Redesigning a minibinder against a bacterial betaine--homocysteine S-methyltransferase

The surface this binder covered on bacterial betaine--homocysteine S-methyltransferase was made mostly of loops, with a short stretch of helix to one side, and it mixed charged, polar and hydrophobic side chains. The binder had 91 residues and reached that surface with its N-terminal loop and its three helices. All the structures and outcomes we will look at came from a structural model, so they are plausible predictions that no experiment has checked.

The target sequence: MKKPLLQRLDEGPVICGEGYLFELERRGYLQAGSFVPEVALNNPEVLEEVHRDFVKAGSDIVQAFTYNGHREKMRIIGKEEKLESLNRSAIRVAKKVASDFNDEPLVAGNVSNTNIFNPSDHSSKEKVRLMFSEMIGWCKEEDVDMIIGETFYYLEEALLALEVMKQHNFTSVITLGIMAENILEDGYTPTEACKILKDSGADVVGLNCFRGPETMLDIALDIRRNVSGHIAVLPVTYRTTAEEPTFFNITDKKRTACPQHGRCFPDALEPLYCNRYEIAEFAKKAYENDIRYLGLCCGCNPAFLRAMAEAVGRNTINSEYSPDITKHFLYGKDPTLKKHIQDLGNKA

The starting binder: MPRERNRPLTPEVLAIRAEWAEIKEEWQDYVDNISTDPEENEEVLEEMREYFQFIQNQVSFHPDLKPVLAEAIELLDQFKAKLKALEEAAS

Folding the sequences together gives this model.
């Protein structure tokens, strides 16, 4: 029997890789900005590769890739008939991968902000509730370990997802997407919203996406100080700043080749990646402050996830090949290096 | 009590809303003058699907565009309701 999420968090860190859309786009299997994760039907083997790469890099959770896989989004693009098979395939792919590892990663179902929820329209609330019921119902039938609800802009929409998760007795992780203005679209601060979610029975609450490590950490620490229970943080892997606090906003001041009229989002962000040491520093600071559910959203990759996991004391499958400057052929002190190689390293 | 959101619309949001106003008129015409030819109606549905891919992406970055998405869905629903009525009348 798998050790449940809350027990793992009580005993130490839990690492979760996210950001599947960006990773699959970079591998050439979907276009950025797609509303549905059809890769679970069209190229399940590629999704397996991403899942395995994240687990080997230290992920404790394999998340079914169903982001945007809602009935309304499938309907408006003419693919409603594929809705159930897409959701079930994504879960089954995640379960297949998890079963291959002795450490028994948790399998998470996924729901997210729908873009359909409208606080001024009661009929949208019922539509959104039905969509969450459908997806979480399939997760129940396919026997996932937990549900991740991610990237909510509205507290009320997150509460609808939580209601359905509780109806099915799922362990819940609910994370909010906070844009440049440090409040949700329905007017709550992140701390207020996380407190309400926790008081309503959410097991883990926190933040994901939009903000990089530098602009997410202080918001997360405020949540930590004011909300009981476990906190989750999953920043994007980009160098956001106080002036440009989300990856939508950041600019490359040294480059002019940005096709979005000078904007680097979504497909010119590479010059603005954090490095692995910045990721490790974020993870260490969060964990030292008792934030134990750690991950990465858009821009997540195995090298960054390994650095995060190692920063909080994990020895991952990929840690055998973690950088070690003492073994580097230019800068290392390996006595078997030929003298001219050592002389070159001393000059560098 | 949650805080009231009272921010001005960005130039990007304004441009997309202006473009939608023109597209909305075209879609309203599709609804009002629906064809009996199934091939013509499928071409309209494909045009709508292409716009939905665009606007869904934009709403994710600009929540102020949610009214555009809602209006587009309403027109899609009207079009589909008329299409269903045509198919039932032909059966």
């Amino acid at each position: 029997m798998k050790k449940p999420l809350l027990q793992r968090l009580d005993e130490g860190p839990v690492i979760c890789g996210e950001g599947y859309l960006f990773e699959l786009e970079r591998r050439g299997y979907l276009q950025a900005g797609s509303f549905v994760p059809e890769v679970a039907l069209n190229n399940p083997e590629v999704l397996e590769e991403v899942h395995r790469d994240f687990v080997k890099a230290g992920s404790d959770i394999v998340q079914a890739f169903t982001y945007n896989g809602h009935r309304e989004k499938m309907r408006i693009i003419g693919k409603e008939e594929k809705l159930e098979s897409l959701n079930r395939s994504a879960i089954r792919v995640a379960k297949k991968v998890a079963s291959d590892f002795n450490d028994e990663p948790l399998v998470a179902g996924n729901v997210s902000n729908t873009n359909i929820f409208n606080p001024s329209d009661h009929s949208s609330k019922e539509k959104v509730r039905l969509m969450f019921s459908e997806m979480i119902g399939w997760c129940k039938e396919e026997d996932v370990d937990m549900i991740i609800g991610e990237t909510f802009y509205y507290l009320e929409e997150a509460l609808l997802a939580l209601e359905v998760m509780k109806q099915h007795n799922f362990t819940s992780v609910i994370t909010l997407g906070i844009m440049a203005e440090n409040i949700l679209e329905d007017g709550y601060t992140p701390t207020e919203a996380c407190k309400i979610l926790k008081d309503s029975g959410a097991d883990v609450v926190g933040l994901n996406c939009f903000r990089g490590p530098e602009t997410m950490l202080d918001i997360a620490l405020d949540i930590r100080r004011n909300v009981s229970g476990h906190i989750a943080v999953l920043p994007v892997t980009y160098r956001t700043t106080a002036e440009e606090p989300t990856f939508f906003n950041i600019t490359d001041k040294k480059r002019t080749a940005c096709p979005q009229h000078g904007r680097c989002f979504p497909d010119a962000l590479e010059p603005l990646y954090c490095n692995r040491y910045e990721i490790a520093e974020f993870a260490k600071k969060a964990y030292e402050n008792d934030i134990r559910y750690l991950g990465l959203c858009c821009g997540c990759n195995p090298a960054f996830l390994r650095a995060m996991a190692e920063a909080v004391g994990r020895n991952t499958i990929n840690s055998e090949y973690s950088p070690d400057i003492t073994k580097h052929f230019l800068y290392g002190k390996d006595p078997t290096l030929k003298k001219h190689i050592q002389d070159l390293g001393n000059k560098a | 009590m949650p805080r009231e959101r009272n921010r001005p619309l960005t130039p990007e949001v304004l441009a997309i809303r202006a473009e939608w106003a023109e597209i909305k008129e075209e879609w309203q015409d599709y609804v009002d003058n629906i064809s009996t030819d199934p091939e013509e109606n499928e071409e309209v549905l494909e045009e709508m699907r292409e716009y939905f891919q665009f606007i869904q992406n934009q709403v994710s970055f600009h929540p102020d565009l949610k009214p555009v998405l809602a209006e587009a869905i309403e027109l899609l629903d009207q079009f589909k309701a008329k299409l269903k009525a045509l198919e039932e009348a032909a059966s």

Each mutant was made from the best design so far and compared with it. Mutations always refer to the binder.

1. We began with R5->W/F52->L, and predicted affinity rose. In the binder's N-terminal loop, R5 had formed salt bridges with target E181 and E185. Tryptophan gave these up and lay against target E181, I183 and E185, keeping a hydrogen bond to the backbone of L184. Binder R7 already paired with both glutamates, so a broad ring may have been more useful here than another positive charge. In helix 2, L52 touched target I76 just as the phenylalanine had. We cannot divide the credit between the mutations, and both were carried forward.

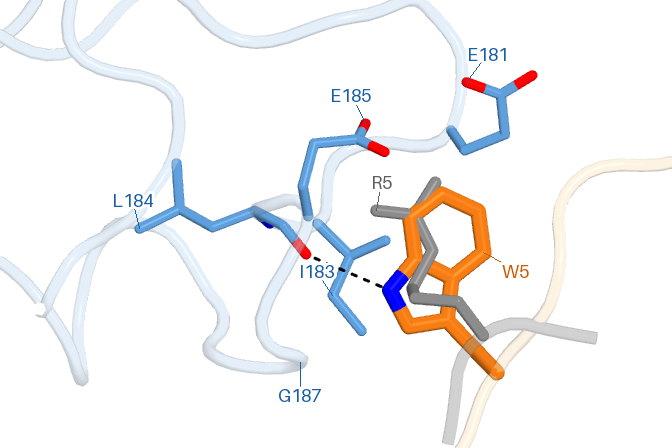
R5->W beside target E181, I183, L184 and E185, with the old side chain gray, the new one orange and the target's residues blue. Each close-up shows one of several predicted models, with close polar atoms joined by dashes; a bond that most other predictions lack is treated as absent in the text.

2. With D77->E, the modelled interaction became far weaker. D77, in binder helix 3, had made a salt bridge with target R75, and the mutant could no longer be placed reliably on the target. Glutamate has the same charge and is only one methylene longer, so perhaps the geometry was tight, but the contacts did not explain so large a loss. Aspartate stayed.

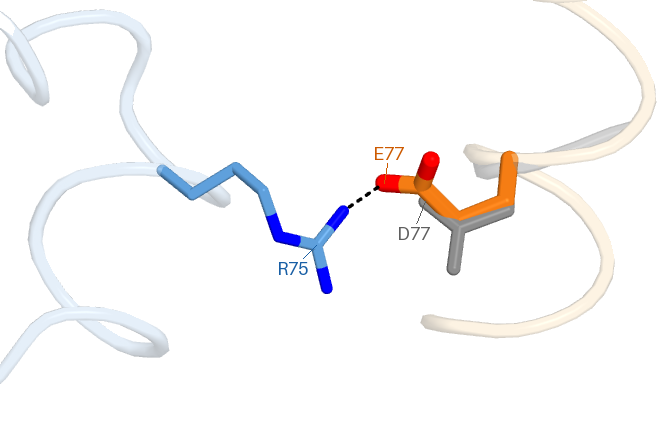
D77->E next to target R75.

3. The mutant R3->Q was less likely to bind, by the model. From the N-terminal loop, R3 had rested on target I183, formed a salt bridge with E192, and hydrogen-bonded to the backbone of G187 through both its side chain and its own backbone. Glutamine merely grazed target D186 and G187, and binder R7 lost some contact with target E181. The loop seemed to have come loose, and arginine was retained.

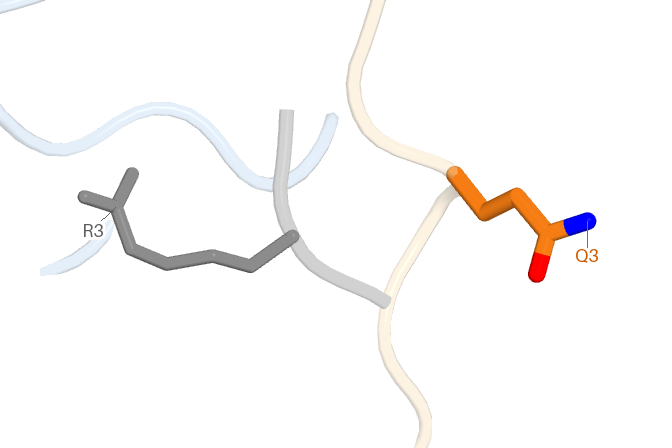
R3->Q, with the old binder laid onto the new pose and no target residue near enough to be drawn.

4. Next came R49->H/Q53->D, which was far superior by the score. Both positions lay in helix 2. R49 had touched target I77 and G78, and histidine added I76. Q53 had touched target S34 and I77; aspartate left S34, stayed against I77 and formed a salt bridge with K73. Further along the helix, binder Q56 gained contact with target N115, and binder F61 with target F210 and F247. The new charge pair and the compact ring may have seated the whole helix better, though neither was tested alone. This became the best design so far.

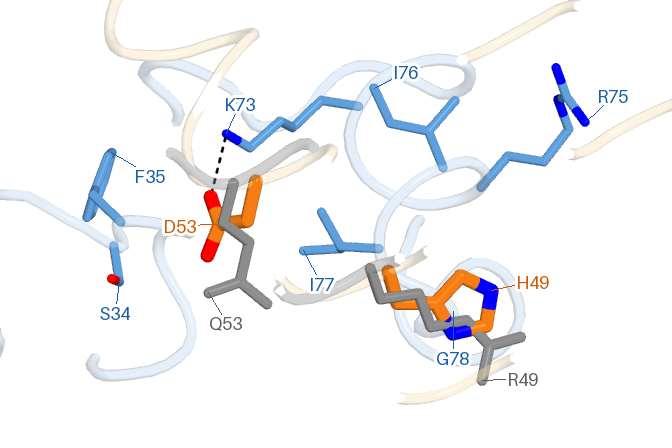
R49->H/Q53->D among target S34, K73, I76, I77 and G78.

5. Predicted affinity fell sharply with L52->R. The leucine in helix 2 had sat against target I76, and with arginine the model found no dependable arrangement of the complex. Both phenylalanine and leucine had been accommodated here, so the likely trouble was pressing a charge onto a hydrophobic side chain. Leucine remained.

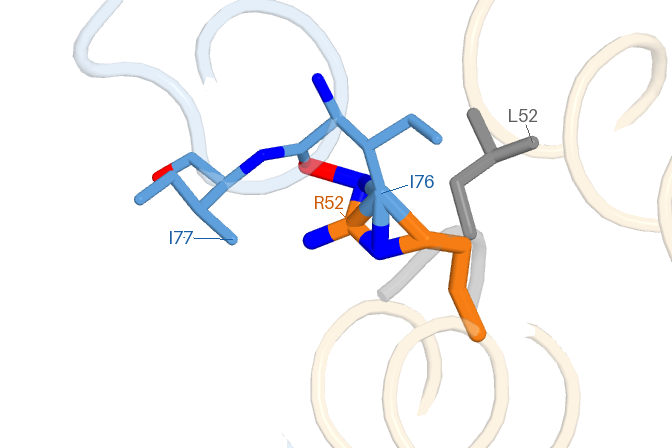
L52->R facing target I76 and I77.

6. The mutant H49->S/L76->M was inferior by the score. H49 had covered target I76, I77 and G78, whereas the smaller serine touched I77 and hydrogen-bonded to the backbone of I76. In helix 3, the binder's M76 still met the target's I76, as leucine had, but binder I73 lost its contact with that residue. Binder K66 gained one with target Y154. Thinner coverage of target I76 could account for the result, although either mutation might have been responsible. Neither was kept.

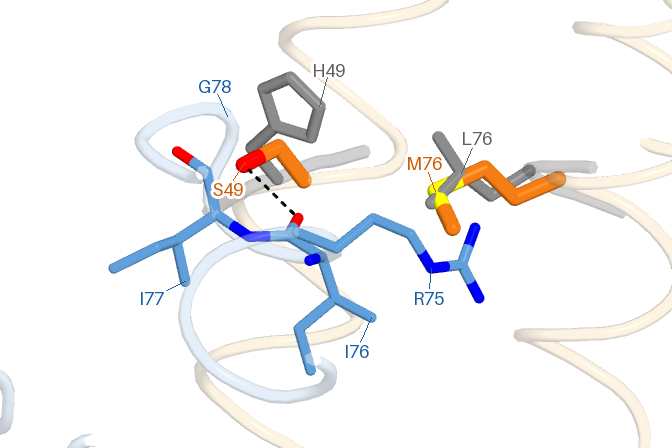
H49->S/L76->M around target R75, I76, I77 and G78.

7. R3->K left predicted affinity essentially unchanged. Lysine preserved the contact with target I183 and the backbone-to-backbone hydrogen bond with G187, while losing arginine's side-chain bond to G187 and its salt bridge with E192. Those last interactions were apparently dispensable. Set beside the glutamine result, this suggested that a long, basic side chain helped hold the loop in place. With nothing gained, R3 stayed.

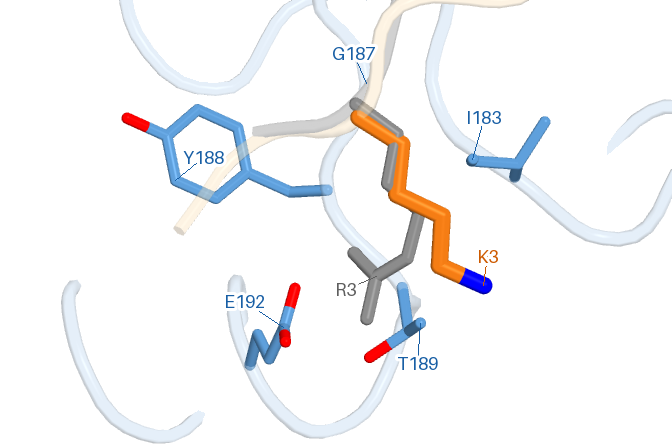
R3->K near target I183, G187 and E192.

8. After Q56->N, the modelled interaction was about as strong as before. From helix 2, Q56 had hydrogen-bonded to target N68, K73 and the backbone of T114. The shorter asparagine no longer reached N68 or T114, but it kept the bond to K73 and added a side-chain bond to N115. It also retained contact with target I76 and the bond from its own backbone to N115. One polar network seems to have substituted for another, and glutamine was left in place.

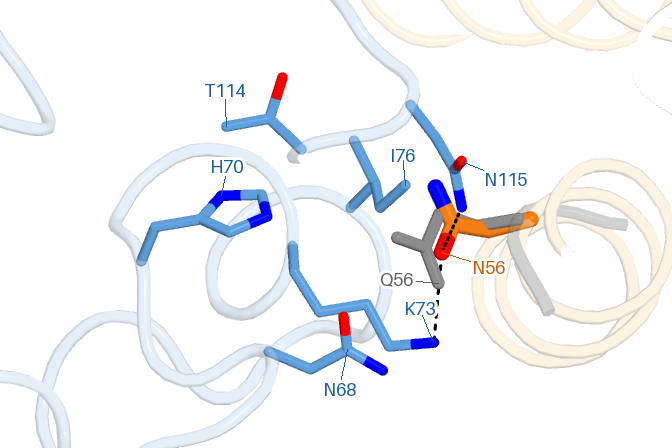
Q56->N among target N68, K73, I76, T114 and N115.

9. By the model, R3->M/Q56->L was much less likely to bind. M3 held on to target I183 and the backbone of G187 as lysine had, though without a charge. L56 lay against target K73 and N115 and kept its backbone hydrogen bond, but lost glutamine's side-chain bonds and its contact with I76. Binder H62 also parted from target F248. Leucine may have left polar groups covered without partners, but the loss of charge at position 3 could also have mattered. Both mutations were dropped.

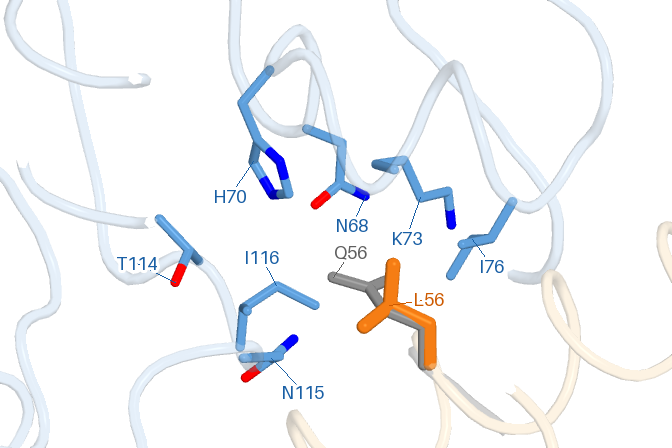
Q56->L with target N68, K73, I76, T114 and N115.

10. For N57->D/S60->R, both in helix 2, predicted affinity dropped steeply. D57 turned asparagine's hydrogen bond with target K73 into a salt bridge and added contacts with S34 and F35. R60 gave up serine's hydrogen bond to target N115 and reached F35, Y67 and N68 instead. Meanwhile, binder P2 and R3 lost their hold on target G187. Fitting arginine into a serine's space may have shifted the binder, so that local gains came with losses elsewhere. That inference rested on the pair, and neither mutation was adopted.

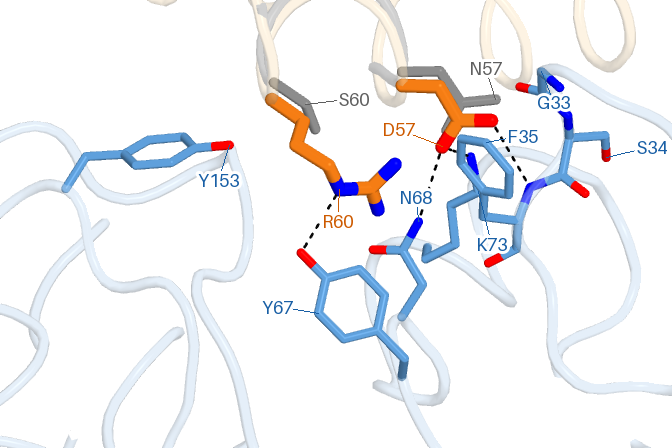
N57->D/S60->R beside target S34, F35, Y67, N68 and K73.

11. L76->R was far inferior by the score. The binder's L76, in helix 3, had leaned on the target's I76, and the mutant yielded no trustworthy binding position. Arginine would have brought a charge against that hydrophobic residue and close to the positive target R75, both plausible penalties. Leucine was retained.

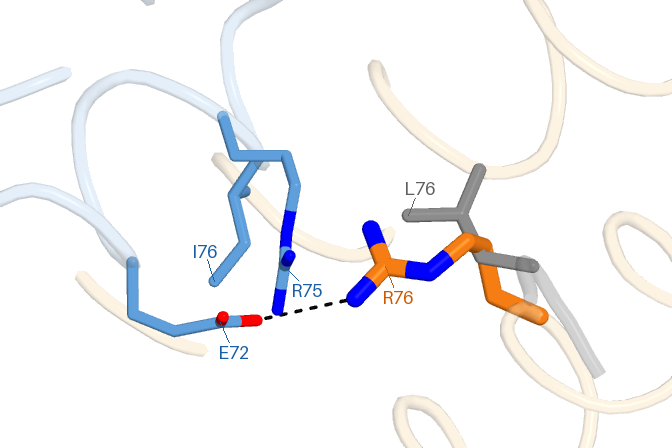
L76->R near target E72, R75 and I76.

12. With Q56->Y, the modelled interaction grew stronger. Tyrosine kept glutamine's hydrogen bonds to target N68, the backbone of T114 and, through its own backbone, N115, while exchanging the bond to K73 for one to H70. Its ring still touched target K73, I76 and N115, and now also fitted against N68, H70 and T114. It probably suited this pocket because it filled more space while still offering a polar group. This mutant became the best design so far.

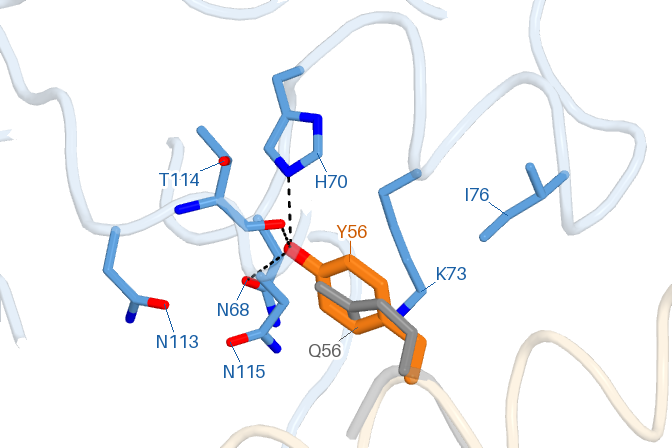
Q56->Y surrounded by target N68, H70, K73, I76, T114 and N115.

13. Predicted affinity fell with H49->R/F61->Q. Restoring arginine at position 49 preserved contact with target I77 and G78, but removed histidine's contact with I76 and its hydrogen bond to that residue's backbone. At the end of helix 2, F61 had nestled among target F210, F247, F248 and F265, of which glutamine touched only F248. Binder H62 also lost target F248. A polar amide seemed a poor match for an aromatic cluster, but either mutation could have caused the decline, and both were discarded.

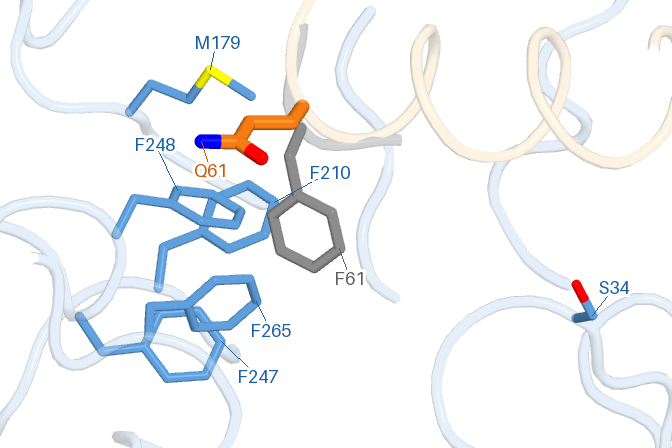
F61->Q facing target F210, F247, F248 and F265.

14. The mutant N57->V/H62->W was about equally likely to bind, by the model. Valine lost asparagine's hydrogen bond to target K73 and touched G33 instead. In the loop after helix 2, tryptophan met target F248 as histidine had, without finding new partners, and binder Y56 slipped off target I76. Both positions may have been tolerant, or a gain may have offset a loss. The mutations were not carried forward.

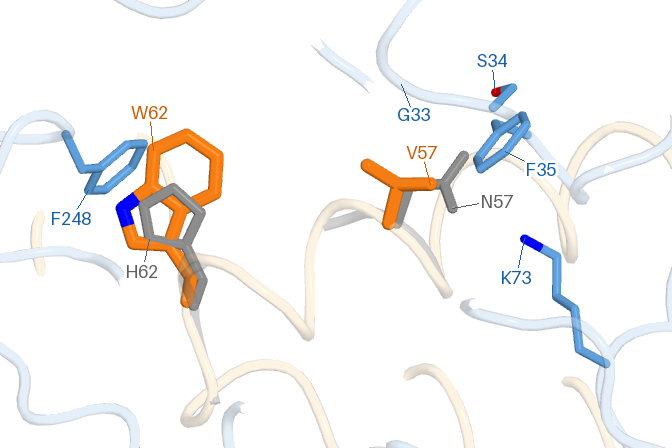
N57->V/H62->W near target G33, K73 and F248.

The best design overall was therefore mutant 12, which carried R5->W/R49->H/F52->L/Q53->D/Q56->Y. It was far superior to the start by the score, and its interface was predicted with confidence.

Its sequence: MPREWNRPLTPEVLAIRAEWAEIKEEWQDYVDNISTDPEENEEVLEEMHEYLDFIYNQVSFHPDLKPVLAEAIELLDQFKAKLKALEEAAS

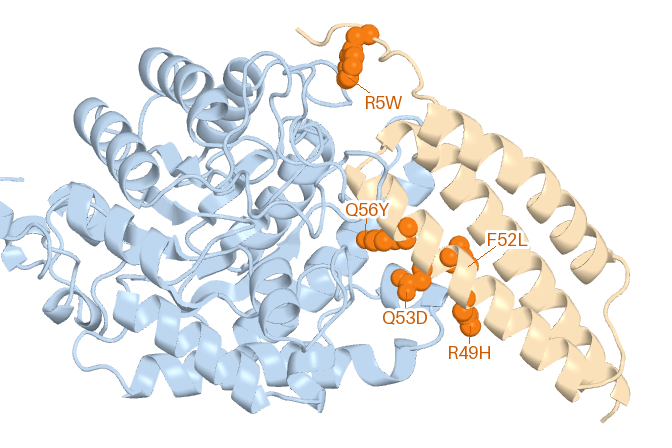
The whole final complex, with the target pale blue, the binder pale orange and the side chains that differ from the start as orange spheres.

So what did this target want from a binder? Around target I76, the predictions favored hydrophobic cover from binder L52, I73 and L76, with histidine alongside at position 49. In the pocket lined by target N68, H70, T114 and N115, they favored a large side chain able to hydrogen-bond, with tyrosine the best of those tried at binder position 56. Aspartates at binder positions 53 and 77 answered target K73 and R75. Mainly on the evidence of paired mutations, the predictions also favored a small polar residue at binder position 60, an aromatic ring at 61 for the target's phenylalanine cluster, and tryptophan at 5. Position 3 did best with arginine or lysine, lying on target I183 with its backbone bonded to G187.

The mutations to avoid, by the model, were arginine at binder position 52 or 76, glutamate at 77 and glutamine at 3. Leucine at 56, arginine at 60 and glutamine at 61 were also suspect, though each was tried only alongside another mutation.